A tryptophan on a helix marks one end of the binding site on this target, a Panacea domain-containing protein from Dyella. From there the site runs across tyrosines and methionines to a charged edge.

Target sequence: MFKPEKVAQVAAYLLRKEGRPAPYMKLLKLMYLADRESVRLYGDTLSGDRLVSMPHGPVLSLVYELMNGAREDDHWSRWIAARTAYDINTTAQSNHWDLDELSGPDREILDQTYARFGAMSQWDLRDWTHKNCQEWEDPNGSSFDIKPEKLFLALGVEEKEASERAEKYRERRSLDRVLSRYR

The starting design is a 72-residue minibinder that meets the target with two helices.

Starting sequence: DLEKLEEKFEELKEATREHYEAKKEAILNAGGELSEEQRKEALEFAEEEFKYYMEDIDGLLALAIETYLEEQ

Structure prediction before any mutation:
């Protein structure tokens, strides 16, 4: 389930590892790759966000809107400052806060993701996701949802099992939508 | 509403243009600090960066509009 405070803490965790403002497209790609690893290991994302193919590679839809101010949420903005030019960083107030939304497995995935990809530029990450994320399809200047079947196949899951896991993935997303109406 | 969303994206585009123009001006005014080749490479990179982020803003606008309409 998508929870703004949790995704803000995921972003903050990665920004603390960066140690300085990062290009928001770099952060967005790192968060996508962390979700991808979560799906590989556990069959679901860390973020609960929509996975979308964009011309510059795959993105997390709601996180992308939050990073650019197209979507406003106080639980996000307490942790993540408005971007400056192309860069994003944590708020000064949040630098001492505990990351209590992040589980041990969450932190392990984020550590591994940053160790593998954290030295890459946003340009390198774009190129890497274009070449290596087989779930991504060039949308010809538009966008469309990444199909969970394609994601599981890209992660090496056999076709029949990929269909089964994709169905469970969709069922969880459908339940989340229904439950979000009753908040 | 949709109108406010479009206004926000026009603000992002204008900020991006202003940032690009400021960067381009700084490169041109660097004087002897940059060789002719370094200046050319810096200007090309700045333009490529600008085009990248302008495309990004256009893509995000399309996505945000789609999301807004689906939430209606």
């Amino acid at each position: 389930m998508f929870k703004p405070e949790k995704v803000a803490q995921v972003a903050a965790y990665l920004l603390r590892k960066e140690g300085r403002p990062a290009p928001y497209m770099k952060l967005l790609k790192l968060m996508y790759l962390a979700d991808r690893e979560s799906v590989r290991l556990y069959g679901d994302t860390l973020s609960g966000d929509r996975l979308v193919s964009m011309p510059h590679g795959p993105v997390l839809s709601l996180v992308y809107e939050l990073m650019n101010g197209a979507r406003e949420d106080d639980h996000w903005s307490r942790w993540i400052a408005a971007r400056t030019a192309y860069d994003i960083n944590t708020t000064a107030q949040s630098n001492h806060w505990d990351l209590d939304e992040l589980s041990g497995p969450d932190r392990e995935i984020l550590d591994q993701t940053y160790a593998r990809f954290g030295a890459m530029s946003q340009w390198d990450l774009r190129d890497w996701t274009h070449k290596n994320c087989q779930e991504w399809e060039d949308p010809n200047g538009s966008s469309f949802d990444i199909k969970p079947e394609k994601l599981f196949l890209a992660l090496g899951v056999e076709e029949k099992e990929a269909s089964e896991r994709a169905e469970k993935y969709r069922e969880r997303r459908s339940l989340d939508r229904v439950l979000s109406r009753y908040r | 509403d949709l109108e406010k969303l479009e206004e926000k994206f026009e603000e992002l585009k204008e900020a991006t243009r202003e940032h690009y123009e400021a960067k381009k001006e700084a490169i041109l005014n660097a004087g002897g600090e940059l060789s002719e080749e370094q200046r050319k490479e810096a200007l090309e990179f700045a333009e490529e960066e600008f085009k990248y982020y302008m495309e990004d803003i256009d893509g995000l606008l399309a996505l945000a509009i789609e999301t807004y309409l689906e939430e209606q």

All structures and binding outcomes here are computational estimates, and none has been measured. Each candidate is made from, and compared with, the best design so far, called the reference.

## Candidate 1: L63->F

L63->F, in the binder's second helix, is predicted to be tolerated. Leucine rests against target V52 and S61, and phenylalanine also reaches M54 and E65. The wider contact brings no evident benefit, so the starting design remains the reference.

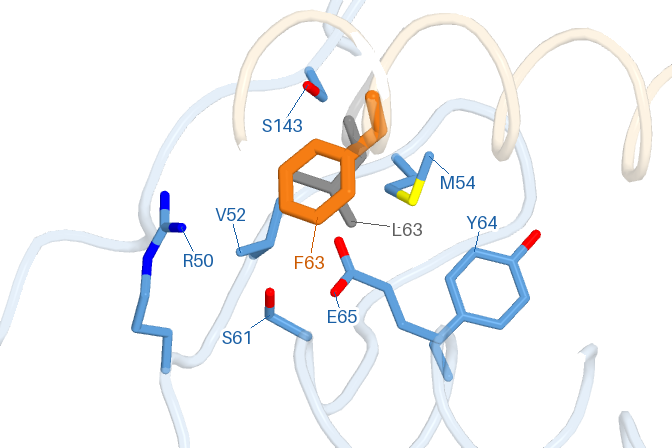
L63->F, with the old side chain in gray, the new one in orange and target residues, including V52, M54, S61 and E65, in blue. In every panel, a dashed line is a polar contact in that particular model; the text goes by what most predictions agree on, which may be fewer bonds.

## Candidate 2: D56->Y

With D56->Y in helix 2, predicted affinity falls sharply. The aspartate hydrogen-bonds to target Y24 and Y64, whereas the tyrosine variant cannot be placed reliably. A bulky ring probably cannot replace a compact carboxylate beside these tyrosines. D56 stays.

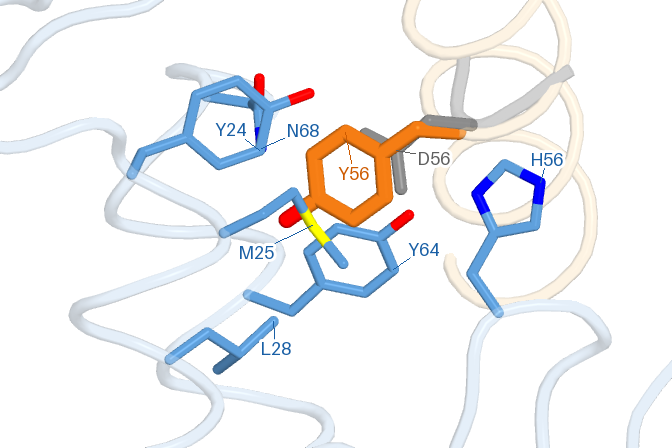
D56->Y laid onto the reference pose, near target Y24, M25, H56 and Y64.

## Candidate 3: D56->N

D56->N is predicted to be severely damaging. The binder adopts another pose, in which asparagine only grazes target E65 and the bonds to Y24 and Y64 are gone. Since size hardly changes, the carboxylate's strength as a hydrogen-bond acceptor likely matters. The reference is unchanged.

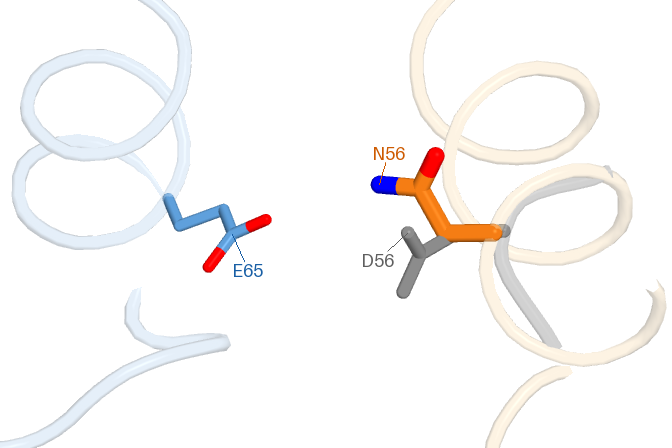
D56->N near target E65, with the old binder laid onto the new pose.

## Candidate 4: H19->A, F45->W, E66->P

Predicted affinity falls steeply when H19->A, F45->W and E66->P come together, and none is kept. In helix 1, A19 still meets target A85 and Y86. In helix 2, W45 loses most of the phenylalanine's contact with target W123, and P66 gives up faint contacts with target R50 and S143. Binder D56 also loses its bond to target Y24. Proline may distort the helix, but no substitution is isolated.

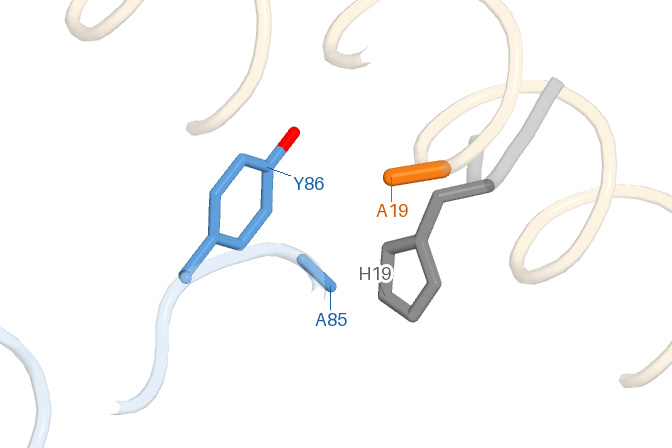
H19->A beside target A85 and Y86.

## Candidate 5: Y53->W

Y53->W, in helix 2, is predicted to be damaging and is dropped. Tryptophan retains contact with target Y24, M25 and Y86 but lacks the hydrogen bond to Q122. Neighbouring binder Y52 also loses contact with target M25, suggesting that the larger ring disturbs local packing.

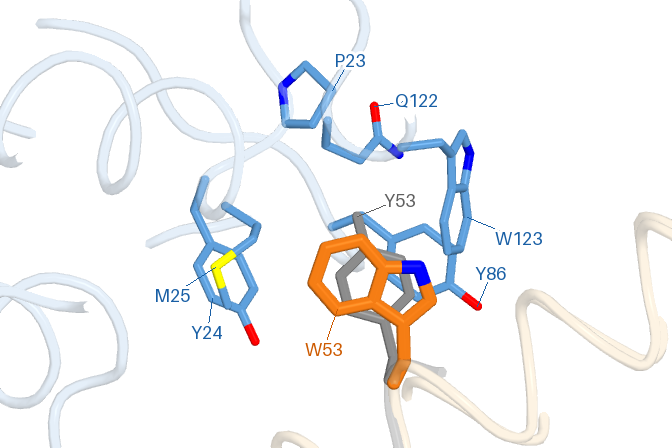
Y53->W among target Y24, M25, Y86 and Q122.

## Candidate 6: Y52->W, E55->L, D56->V

With Y52->W, E55->L and D56->V in helix 2, predicted affinity falls. W52 stays against target H56 but trades M25 and W123 for R126. L55 cannot make glutamate's hydrogen bond to target H56, and V56 touches target M25 and Y64 without aspartate's bonds. Lost polar contacts are a plausible cause, though the effects cannot be separated. All three are discarded.

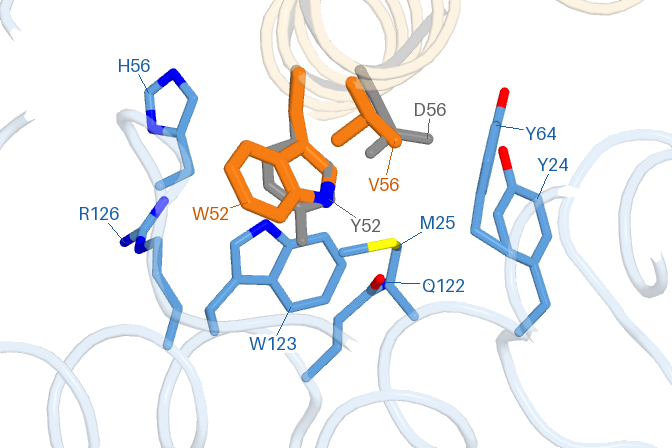
D56->V and Y52->W with target Y24, M25, H56, Y64, W123 and R126.

## Candidate 7: Y52->F

Y52->F is predicted to be advantageous and enters the reference. Phenylalanine keeps the tyrosine's contacts with target M25, H56 and W123, and its backbone gains a hydrogen bond to H56. Binder L63 also reaches target Y64. Removing the hydroxyl may let the ring settle better into this largely nonpolar patch.

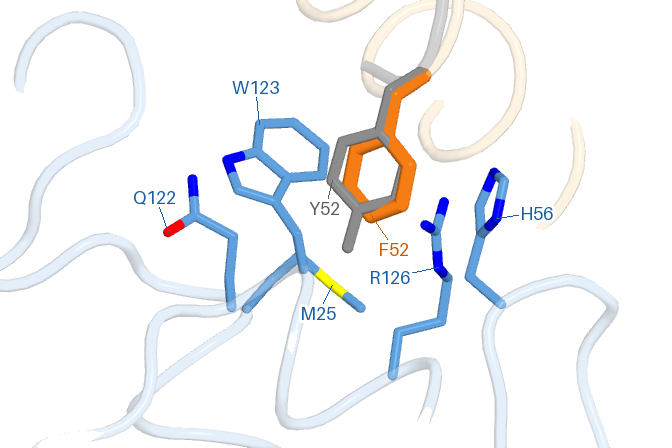
Y52->F beside target M25, H56 and W123.

## Candidate 8: E71->R

Predicted affinity falls with E71->R, at the end of helix 2. Glutamate forms a salt bridge with target R71, while the new arginine finds no lasting partner and is probably repelled. Binder A64 and T67 also lose interactions with target E65. The glutamate is retained.

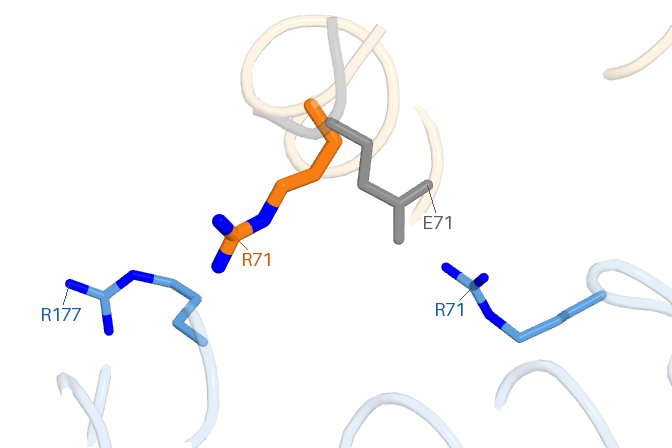
The binder's E71->R near target R71 and R177.

## Candidate 9: G59->D

With G59->D, predicted affinity rises, giving a new reference. Glycine only brushes target M54, whereas aspartate lies against P55. Binder L63 and T67 gain packing against target M54 and E65 respectively, although hydrogen bonds to target H56 and R50 are lost. Replacing flexible glycine may both fill space and steady helix 2; no salt bridge points to a role for the charge.

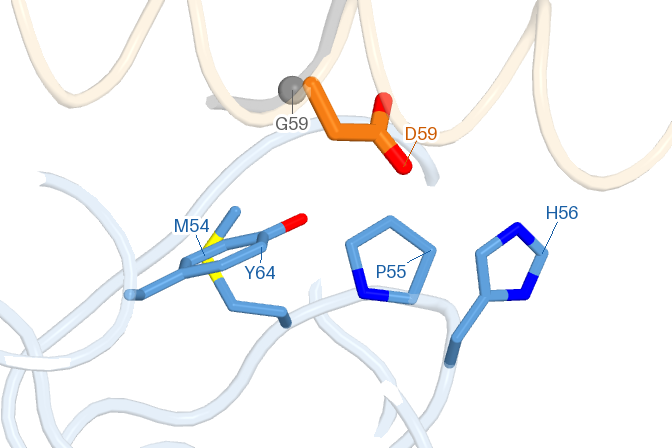
G59->D with target M54, P55, H56 and Y64.

## Candidate 10: K23->E, E49->A, L60->F

Together, K23->E, E49->A and L60->F are predicted to be tolerated. E23, in helix 1, just reaches target Y86. In helix 2, A49 preserves glutamate's contacts with target Y86 and W123, suggesting that a long acidic side chain is dispensable. F60 adds target A70 to leucine's partners, but binder L63 loses some packing. The set is not adopted.

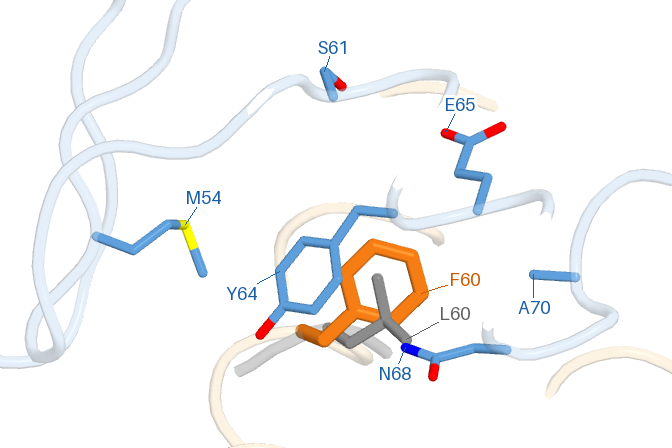
L60->F among target Y64, E65, N68 and A70.

## Candidate 11: L60->F

L60->F alone leaves predicted affinity about level. Both side chains sit against target Y64, E65 and N68. Changes elsewhere may cancel out: binder T67 regains its bond to target R50, while binder D56 loses its backbone bond to target Y64. Leucine stays.

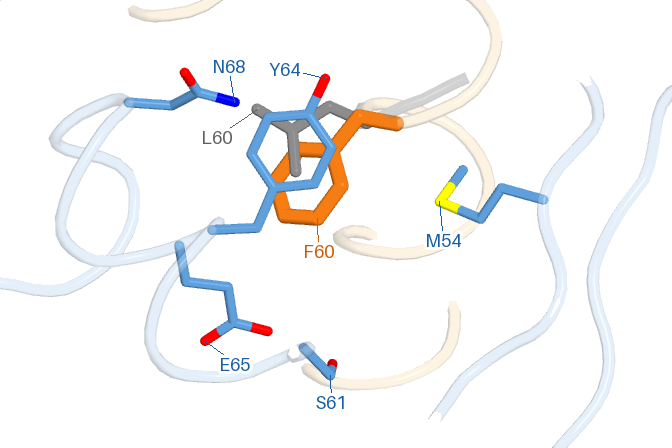
L60->F beside target S61, Y64, E65 and N68.

## Candidate 12: K8->R

Predicted affinity holds steady with K8->R in helix 1. Like lysine, arginine leans on target G69, and it adds a hydrogen bond to the backbone of N68. Such a surface bond may gain little over bonding to water. The reference keeps lysine.

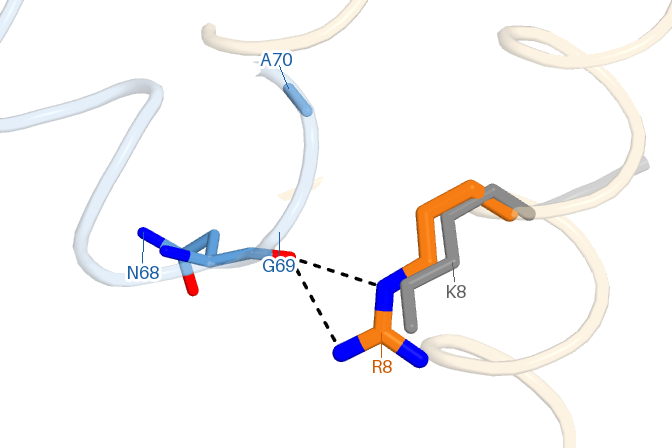
K8->R beside target N68, G69 and A70.

## Candidate 13: E49->W

E49->W is predicted to be highly damaging and is rejected. Glutamate sits against target Y86 and W123, but tryptophan ends up on M54, Y64 and E65 in a different binding pose. Because alanine is accommodated in candidate 10, excess bulk is a likelier cause than lost charge.

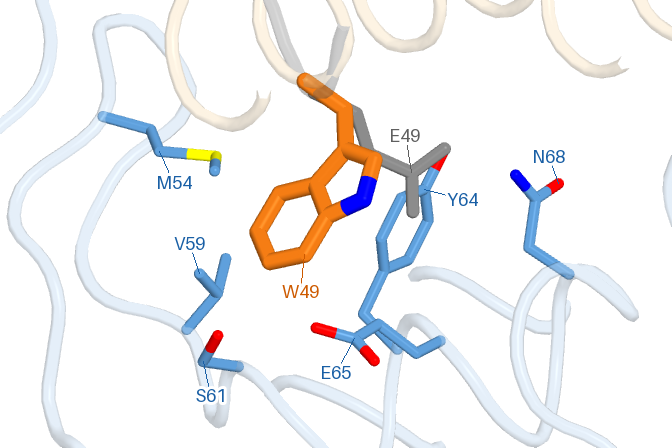
E49->W near target M54, Y64 and E65, with the old binder laid onto the new pose.

## Candidate 14: F50->Y, F52->N, E70->L

F50->Y, F52->N and E70->L, all in helix 2, jointly leave predicted affinity much the same. Either ring at position 50 only skims target Y86, and L70 loses a marginal contact with target R50. N52 keeps target H56 and W123 but loses M25. Added hydrogen bonds, from binder E49 to target W123 and binder E55 to target H56, may compensate. None is carried forward.

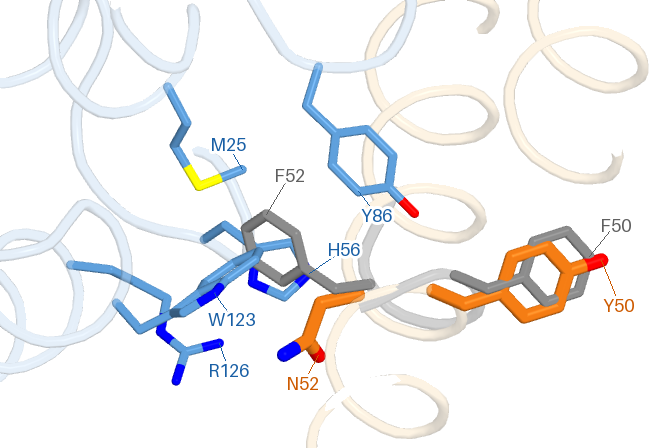
F52->N and F50->Y with target M25, H56, Y86 and W123.

## Candidate 15: K8->R, F9->A, A15->M

Predicted affinity rises with K8->R, F9->A and A15->M in helix 1, and all three join the reference. R8 again bonds to the backbone of target N68, and A9 gives up phenylalanine's contact with target A70. M15 reaches target T84 and A85, where alanine has no stable contact. Since K8->R alone is neutral, the gain probably involves one or both of the other substitutions.

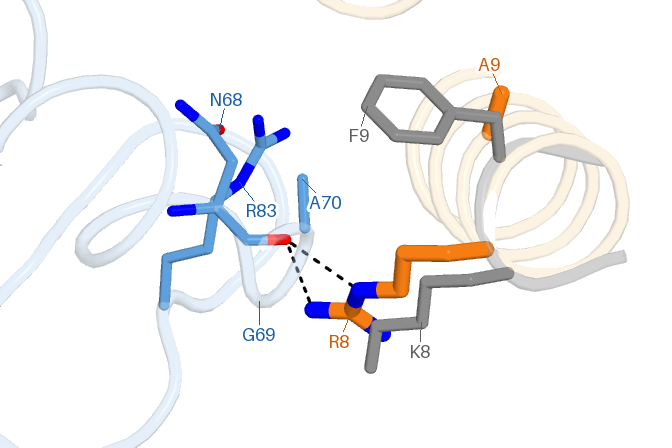
K8->R and F9->A near target N68, G69, A70 and R83.

## Candidate 16: Y53->V

Y53->V is predicted to be tolerated, but does not displace the reference. Valine keeps target Y86 while losing Y24, W123 and the hydrogen bond to Q122. The contacts do not explain why this costs so little. The result does suggest that tryptophan's penalty here comes from its size more than from the missing bond.

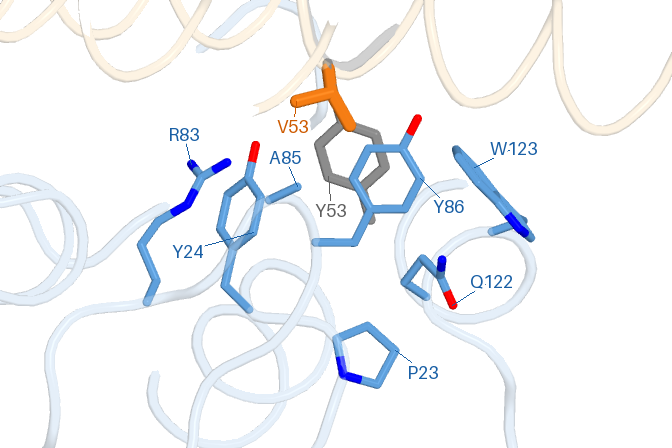
Y53->V among target Y24, Y86, Q122 and W123.

## The final design

The best design is candidate 15, which carries K8->R, F9->A, A15->M, Y52->F and G59->D. Its predicted affinity is far above that of the start, and its interface is modelled with confidence.

Final sequence: DLEKLEERAEELKEMTREHYEAKKEAILNAGGELSEEQRKEALEFAEEEFKFYMEDIDDLLALAIETYLEEQ

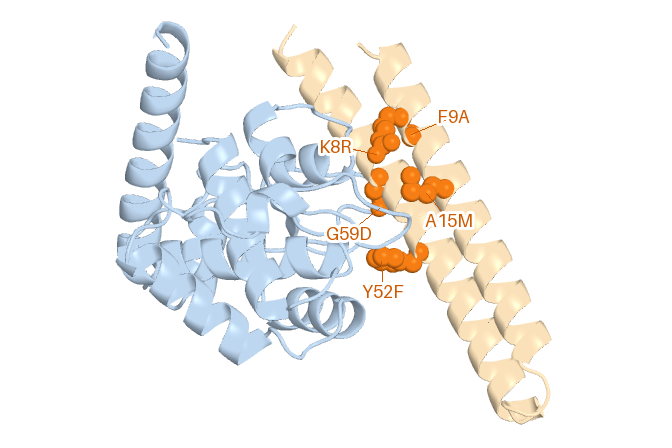
The final complex, with the target pale blue, the binder pale orange and side chains that differ from the start as orange spheres.

## What this target wants

The predictions favor two acidic anchors on binder helix 2: D56, hydrogen-bonded to target Y24 and Y64, and E71, paired with target R71. They prefer phenylalanine to tyrosine at binder position 52, against target M25, H56 and W123, although asparagine is tolerated in one combination. At binder position 59, beside target P55, they prefer aspartate to glycine.

Leucine suffices at binder positions 60 and 63, around target Y64, and position 53 accepts tyrosine or valine. On helix 1, R8, A9 and M15 are favored as a set, with contacts to target N68, G69, T84 and A85.

The predictions argue against replacing binder D56, reversing the charge at position 71, or placing tryptophan at 49 or 53. Proline within helix 2 is also a likely risk, though it appears only alongside other substitutions.